Tuning a nanobody against a Nocardia DUF4254 domain-containing protein

The target, a DUF4254 domain-containing protein from Nocardia: MLVQRARPRKPSESSALPSPSALLCALGGQHVQGPVSRWARELTELHRQRREQARDLAELERRRAELVDRIDTWATLQLPSAAPGVRLHDVSLGVMIDRMAAVAEEAFHLLMNDDPGGERMHAAWTRLAELEISYTDLVRAVGDGRRRLPPKRVGPLPAPGTE

The starting binder, a 121-residue nanobody: QVQLVESGGALVQPGGSLRLSCAASGFTSGITVQRWYRQAPGKEREWVAGIIGRGGSTSYEDSVEGRFTISRDDARNTVYLQMNSLKPEDTAVYYCAAIVIRSARDLSEYWGQGTQVTVSS

A model of the two together, with the target as the first chain:
């Protein structure tokens, strides 16, 4: 019997953290469903424009801050409340994704330009891997109710490339 | 299993044009960075151009920028290198390469066998 399934309603992408693989795809410039993935891809594009010295650096920084704030607002409104006393993560989701976007933009740029034995490429991919591990752990901890996210960033965003 | 096959290498006169193709098979999910390299006799292999993802950014080595164009046909899973205004110093074996990224810790690099381009009068 051929059962024509009614198209399942997709889970609302606005209600789930992207998987680490979906986030990496978005950070690499691919269109992935969900608002957090879309904002992550936009952050990578802003970092690319900054590297290429696109005009109006002040506007790029304002847009970056807006995207970070949208991610943090989404996290506050859409993620489940954690039980009292659950440990607070040390940076907001928006700050974390912005850090990943900056490092991912550089890492993919270096892959395109073929610097495979260079210290810069190795360092960029190592740092991206560390951030990907941290994001993976955070997604699991939030999903398990063992961690909660700060509702907003504190202070101005750090300049890309500062540690 | 990812396989890359280059084609289109030929003998051309200076000022001529040529289009190289890199047909790919066996790609899985993930991000792909695809690149062209060349190796002239007696020289080290050098990067020529790169493209990331579908409809993504491109980048070129300085000596070919403005003359070469990298592009991708997603339907054919094929990357092209359009080479215009060819010069004798463009003579080389041209290689297609791809890096498939499944995670920041899972990158696999693949190479084609090369195609010869000769630019001489």
């Amino acid at each position: 019997m051929l059962v024509q399934r009614a198209r399942p309603r997709k889970p609302s992408e606005s209600s789930a953290l992207p998987s680490p693989s979906a986030l990496l795809c978005a950070l690499g410039g691919q269109h992935v469903q969900g608002p957090v993935s879309r904002w992550a891809r936009e952050l990578t594009e802003l970092h690319r424009q900054r590297r290429e010295q696109a005009r109006d650096l002040a506007e790029l920084e304002r847009r970056r801050a807006e995207l970070v704030d949208r991610i943090d607002t989404w996290a506050t409104l859409q993620l489940p409340s954690a039980a009292p006393g659950v440990r607070l993560h040390d940076v907001s989701l928006g700050v974390m994704i912005d850090r990943m976007a900056a490092v991912a933009e550089e890492a993919f740029h270096l892959l395109m330009n073929d610097d495979p034995g260079g210290e810069r490429m190795h360092a960029a991919w190592t740092r991206l891997a560390e951030l990907e591990i941290s994001y993976t752990d955070l997604v699991r901890a939030v999903g398990d109710g063992r961690r909660r996210l700060p509702p907003k960033r504190v202070g101005p965003l750090p300049a890309p490339g500062t540690e | 299993q990812v396989q890359l096959v280059e084609s289109g290498g030929a003998l051309v006169q200076p000022g001529g044009s040529l289009r190289l193709s890199c047909a790919a098979s066996g790609f899985t999910s993930g991000i792909t960075v695809q690149r062209w390299y060349r190796q002239a006799p007696g020289k080290e292999r050098e990067w020529v151009a790169g493209i990331i993802g579908r409809g993504g950014s491109t980048s070129y080595e300085d000596s070919v920028e403005g003359r070469f164009t990298i592009s991708r046909d997603d339907a054919r899973n094929t990357v092209y290198l359009q080479m215009n205004s060819l010069k004798p110093e463009d003579t080389a074996v041209y290689y297609c390469a791809a890096i498939v990224i499944r995670s920041a810790r899972d990158l696999s690099e693949y190479w084609g066998q090369g195609t010869q381009v000769t630019v001489s009068s």

The site is mostly helical. It includes the target's hydrophobic Leu24, Cys25, Phe108, Leu111, Met112 and Trp125, its polar Asn113 and Glu132, and its loop residues Gln30, His31 and Asp114. Numbering runs sequentially along each chain and follows no antibody scheme.

All structures and outcomes here are computed predictions, untested by experiment. Each mutant is compared with the parent sequence, meaning the best design so far, and every mutation is in the binder.

1. Leu107 in CDR3 rests against the target's Trp125. Is it true that L107R would leave predicted binding unaffected? Yes, essentially, and the parent sequence stays. Arginine also lies against Trp125, so its long hydrocarbon stem probably stands in for leucine.

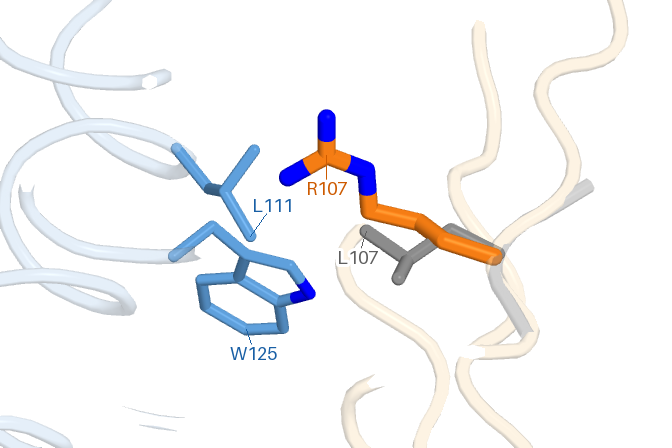
L107R beside target Leu111 and Trp125, with the old side chain gray, the new one orange and target residues blue. Only one of the repeated predictions is pictured each time, with dashes for its possible hydrogen bonds; only those that persist from model to model count as bonds in the text.

2. S59K/S103R changes Ser59 in CDR2, which hydrogen-bonds to target Asn113, and Ser103 in CDR3, which grazes target Leu24 and Glu132. Would predicted binding get stronger? No, it stays about the same, and neither mutation is kept. Lys59 meets target His109, Met112 and Asn113, while Arg103 forms a salt bridge with target Glu132 and a hydrogen bond to Thr136. These gains may only offset the lost serine bond.

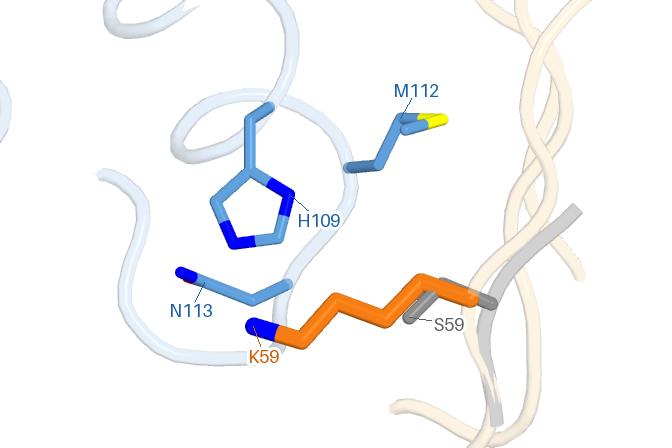
S59K with target His109, Met112 and Asn113.

3. In CDR3, Arg102 only brushes target Leu24, while Arg105 lies on target Ala129 and Ile133. Is R102G/R105L predicted to bind more strongly or more weakly than the parent sequence? Far more weakly, so it is dropped. The mutant cannot be placed reliably on the target, leaving no contacts to interpret. Glycine may loosen the loop, but either mutation could be responsible.

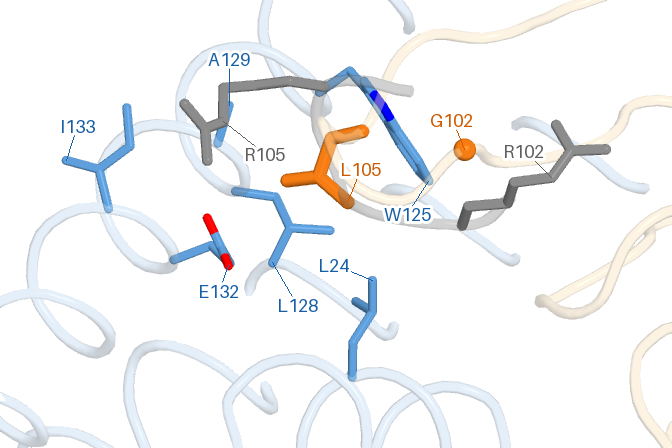
R102G/R105L with target Leu24, Trp125, Ala129, Glu132 and Ile133.

4. Ala104 in CDR3 nestles among target Trp125, Leu128, Ala129 and Glu132, and its backbone hydrogen-bonds to Glu132. Which word fits the predicted binding of A104G, stronger or weaker? Weaker, by a wide margin, and the mutant is discarded. No dependable bound structure emerges. Alanine's methyl group probably both fills a small hollow and restrains the loop.

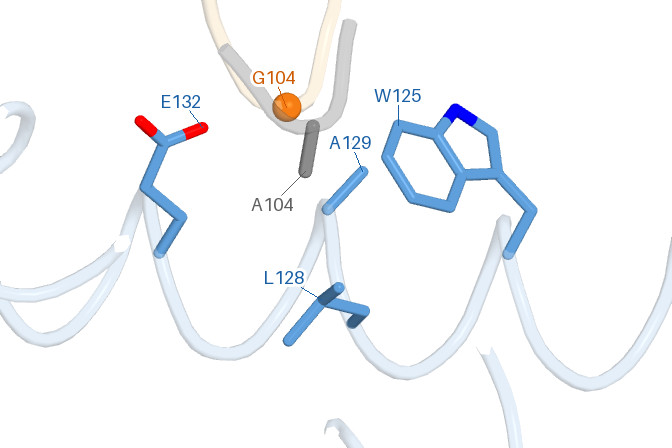
A104G with target Trp125, Leu128, Ala129 and Glu132.

5. Arg54 in CDR2 hardly reaches target Gln30. Is R54D a gain, a loss or neutral for predicted binding? A gain, and this mutant becomes the parent sequence. Asp54 settles against target Gln30 and His31, hydrogen-bonding to the histidine's backbone and side chain. Those bonds may help, though the benefit could come mainly from removing a long, positive side chain beside this loop.

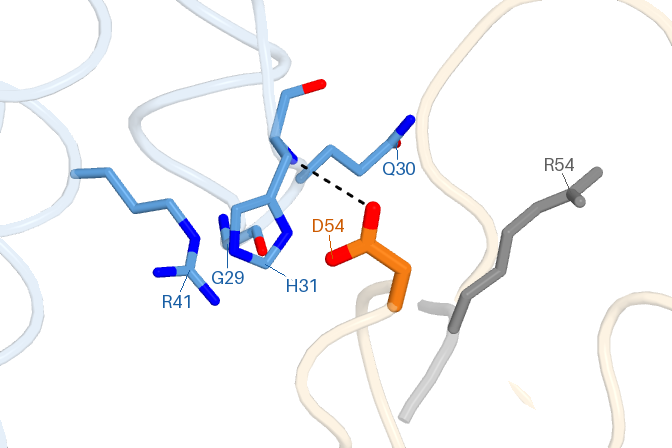
R54D with target Gly29, Gln30, His31 and Arg41.

6. In CDR2, Ile52 covers target Phe108 and Met112, and Ser59 bonds to target Asn113. Would I52S/S59H leave predicted binding unaffected? No, it drops sharply, and the parent sequence stands. Ser52 keeps only Met112, and His59 touches Met112 and Asn113 without the hydrogen bond. Despite new contacts elsewhere, binder Ile31 loses target Leu24, Cys25 and Phe108. Uncovering Phe108 is a plausible cause, although the two mutations are not separated.

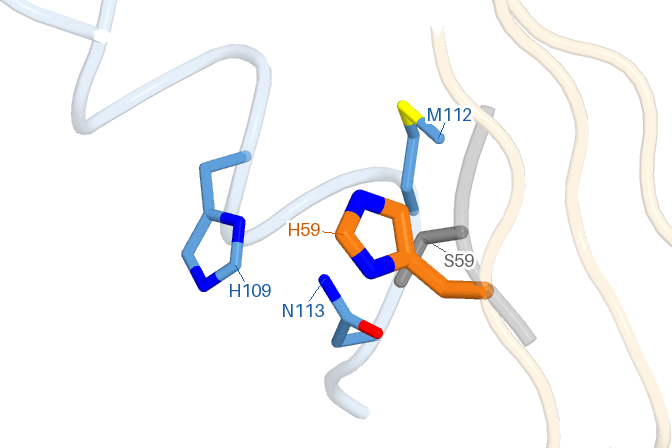
S59H with target His109, Met112 and Asn113.

7. A104P replaces the alanine seated among target Trp125, Leu128, Ala129 and Glu132. If the binder carried it, would predicted binding strengthen? No, it stays about level, so alanine remains. Proline loses the backbone hydrogen bond but keeps these neighbors and adds target Leu24. Compact nonpolar bulk seems able to make up for that bond.

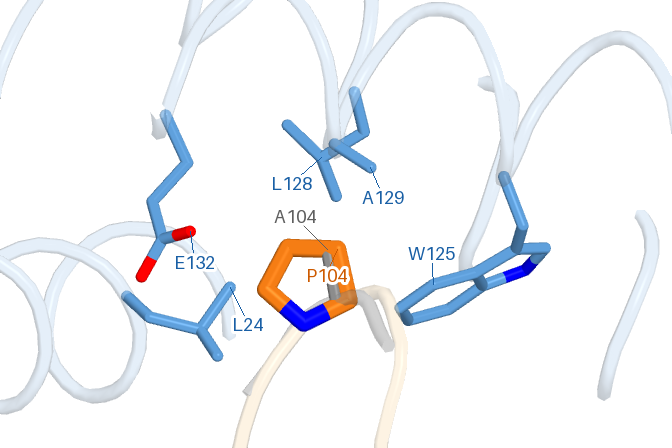
A104P with target Leu24, Trp125, Leu128, Ala129 and Glu132.

8. Gly53 in CDR2 skims target Gly28 and Gln30. Is G53D predicted to be a stronger or weaker binder than the parent sequence? Neither, and it is not kept. Asp53 scarcely meets Gln30, while binder Asp54 trades its bond to the target's His31 side chain for contact with Gly29. The added side chain apparently finds little to engage.

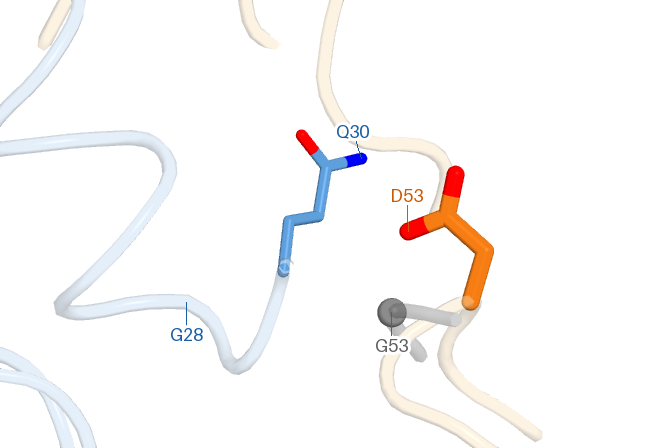
G53D with target Gly28 and Gln30.

9. Binder Asp54 lies against target Gln30 and hydrogen-bonds to His31. Which describes the predicted binding of D54N, stronger or weaker? Neither; it is about equal, and aspartate stays. Asn54 retains only a glancing contact with Gln30, which suggests that neither the negative charge nor the hydrogen bonds are essential.

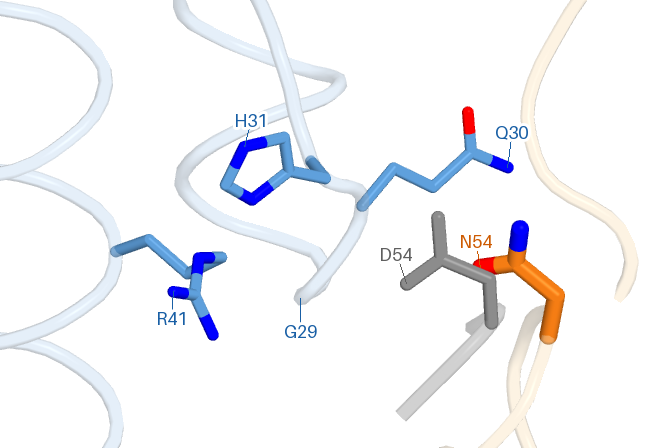
D54N with target Gly29, Gln30, His31 and Arg41.

10. Ile31 in CDR1 presses on target Leu24, Cys25 and Phe108. Is I31L a predicted gain, a loss or neutral? A large gain, and it is carried forward. Leu31 keeps Cys25 and Phe108, gives up Leu24 and reaches target Gly28 and Gln30. Leucine is the same size but branches farther from the backbone, so a better match in shape is the likely reason.

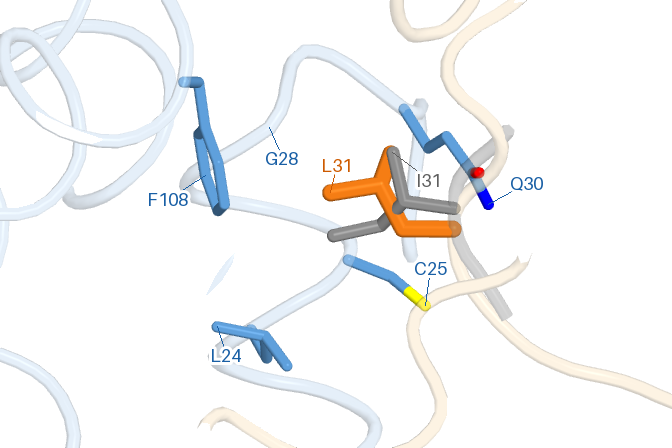
I31L with target Leu24, Cys25, Gly28, Gln30 and Phe108.

11. Ile51 in CDR2 just reaches target Met112, while Ile101 in CDR3 contacts target Phe108, Leu111 and Trp125. Is it true that I51L/I101V would leave predicted binding unaffected? Yes, essentially, and the parent sequence is unchanged. Leu51 stays marginal, Val101 keeps only Trp125, and binder Arg35 gains contact with target Asp114. Position 101 seems to have some packing to spare.

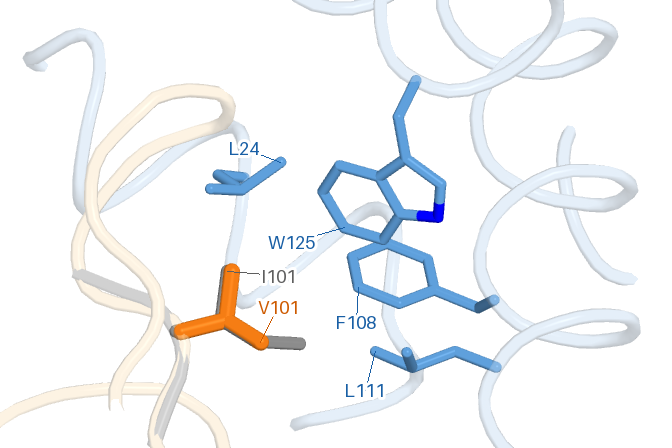
I101V with target Leu24, Phe108, Leu111 and Trp125.

12. Binder Arg105 lies along target Ala129 and Ile133. Would R105I strengthen predicted binding? No, it stays much the same, and arginine is retained. Ile105 only brushes target Ala129 and Glu132, so the arginine's packing looks dispensable. This hints that R102G did the harm in the third mutant, though isoleucine is not leucine.

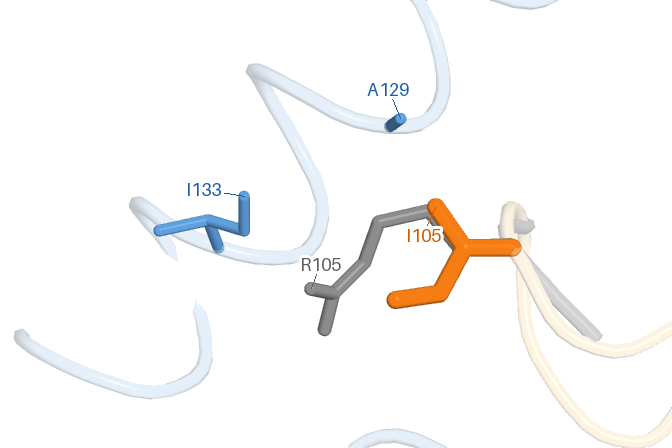
R105I with target Ala129 and Ile133.

13. Binder Asp54 hydrogen-bonds to target His31. Is D54K expected to be a stronger or weaker binder than the parent sequence? Weaker, so it is set aside. Lys54 merely grazes target Gly29 and Gln30, and binder Leu31 loses target Cys25. With arginine and lysine both trailing aspartate, and asparagine matching it, this spot appears to disfavor long, positive side chains.

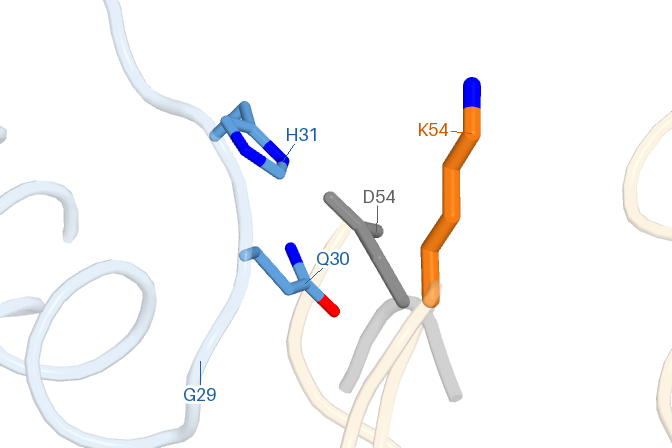
D54K with target Gly29, Gln30 and His31.

14. In CDR2, Ile52 sits on target Phe108 and Met112, and Ser57 lightly touches target Arg48 and Met112. Is predicted binding stronger or weaker for I52L/S57E? Neither; it is about equal, and the pair is not adopted. Leu52 keeps both partners and adds target Gly28. Glu57 packs against Arg48 and Met112 and forms a salt bridge with target Arg51, but approaches target Glu52 and Glu105. Repulsion, along with contacts lost by binder Leu31 and Asp54, may cancel the benefit.

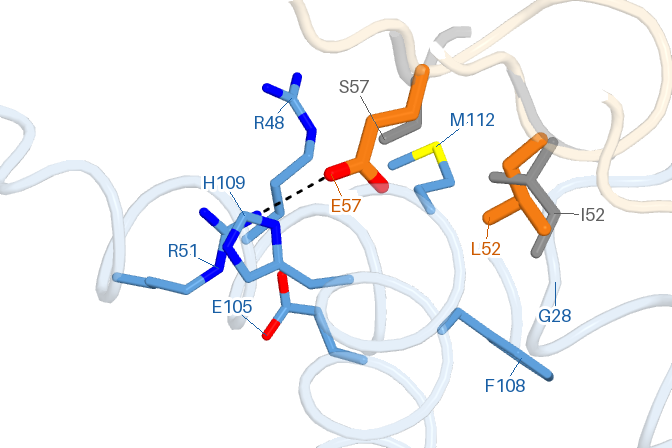
I52L/S57E with target Gly28, Arg48, Arg51, Glu105, Phe108 and Met112.

15. In CDR1, Val33 contacts target Leu111 and Met112. Nearby, binder Arg35 bonds to the Leu111 backbone, touches Met112 and forms a salt bridge with target Asp114. Is V33I/R35K a gain, a loss or neutral for predicted binding? A gain, and both mutations join the parent sequence. The new residues keep the same partners, while framework Trp47 regains packing against Met112 and binder Ile101 loses Leu111. Isoleucine may fill the space more fully, or lysine may fit more easily; the pair leaves this open.

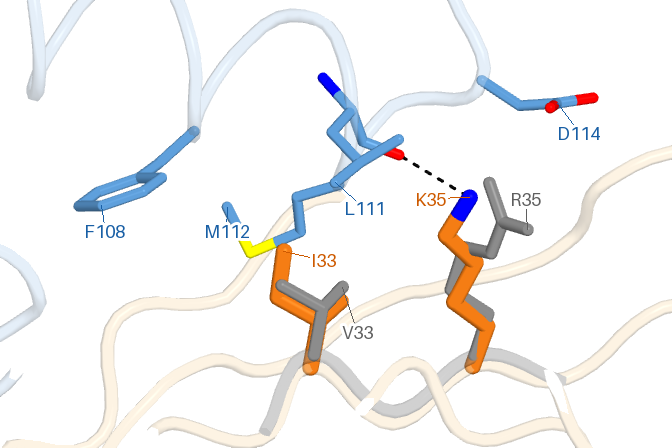
V33I/R35K with target Phe108, Leu111, Met112 and Asp114.

16. Gly30 in CDR1 sits at the fringe of target Cys25 and Gln30, and binder Ile52 covers target Phe108 and Met112. Would G30I/I52E leave predicted binding unaffected? No, it falls, and the mutant is dropped. Ile30 stays peripheral, and binder Glu52 loses Phe108, although binder Ile33 now reaches that ring. A charge on this hydrophobic patch is probably costly, but G30I may contribute.

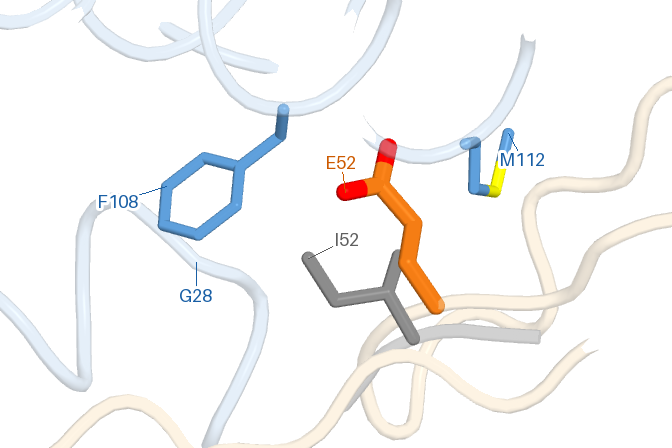
I52E with target Gly28, Phe108 and Met112.

17. Binder Arg102 skims target Ser21 and Leu24, and binder Ala104 occupies the hollow between target Trp125 and Glu132. If the binder carried R102K/A104G, would predicted binding get stronger? No, it weakens, and the parent sequence stays. Lys102 remains marginal, while Gly104 makes backbone hydrogen bonds to Trp125 and Glu132 but loses alanine's packing. Since A104G is also harmful alone, the missing methyl group is the likely cause.

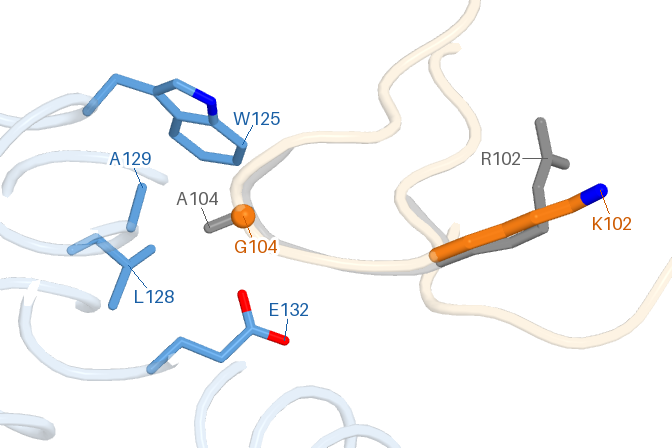
R102K/A104G with target Trp125, Leu128, Ala129 and Glu132.

18. Binder Ile33 rests on target Leu111 and Met112, and Gly55 in CDR2 grazes target Gly29. Is I33E/G55A a predicted gain, a loss or neutral? A large loss, and it is not kept. Glu33 retains both neighbors and hydrogen-bonds to the Met112 backbone, while Ala55 bonds backbone to backbone with Gly29. Burying a carboxylate probably costs more than these bonds repay, though G55A is not tested alone.

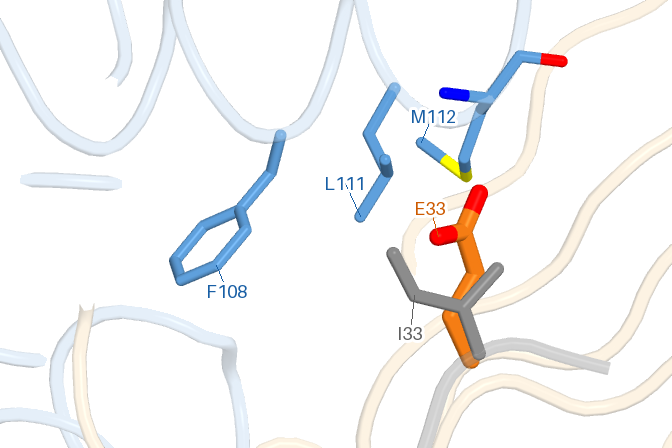
I33E with target Phe108, Leu111 and Met112.

The best design overall carries I31L/V33I/R35K/R54D and is predicted to bind far better than the starting nanobody.

Its sequence: QVQLVESGGALVQPGGSLRLSCAASGFTSGLTIQKWYRQAPGKEREWVAGIIGDGGSTSYEDSVEGRFTISRDDARNTVYLQMNSLKPEDTAVYYCAAIVIRSARDLSEYWGQGTQVTVSS

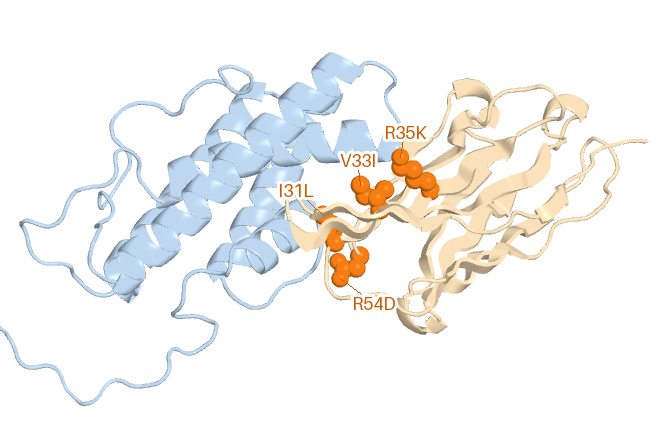
The final complex, with the target pale blue, the binder pale orange and the side chains of I31L/V33I/R35K/R54D as orange spheres.

The predictions favor a binder that covers the target's Phe108, Leu111 and Met112 with aliphatic side chains: leucine at 31, isoleucine at 33, and isoleucine or leucine at 52, supported by Trp47, Ile99 and Ile101. Beside this patch, binder Lys35 and Tyr37 engage target Asp114. In CDR3, position 104 needs a compact nonpolar residue, alanine or proline, against target Trp125 and its neighbors. Position 54 does best with a short polar side chain, aspartate or asparagine, while 105 and 107 tolerate some change.

The predictions argue against glycine at 104 and long, positive side chains at 54. On the less certain evidence of paired mutations, they also disfavor glutamate at 33, serine or glutamate at 52, and glycine at 102. Close hydrophobic fit appears to matter more to this target than extra salt bridges around the rim.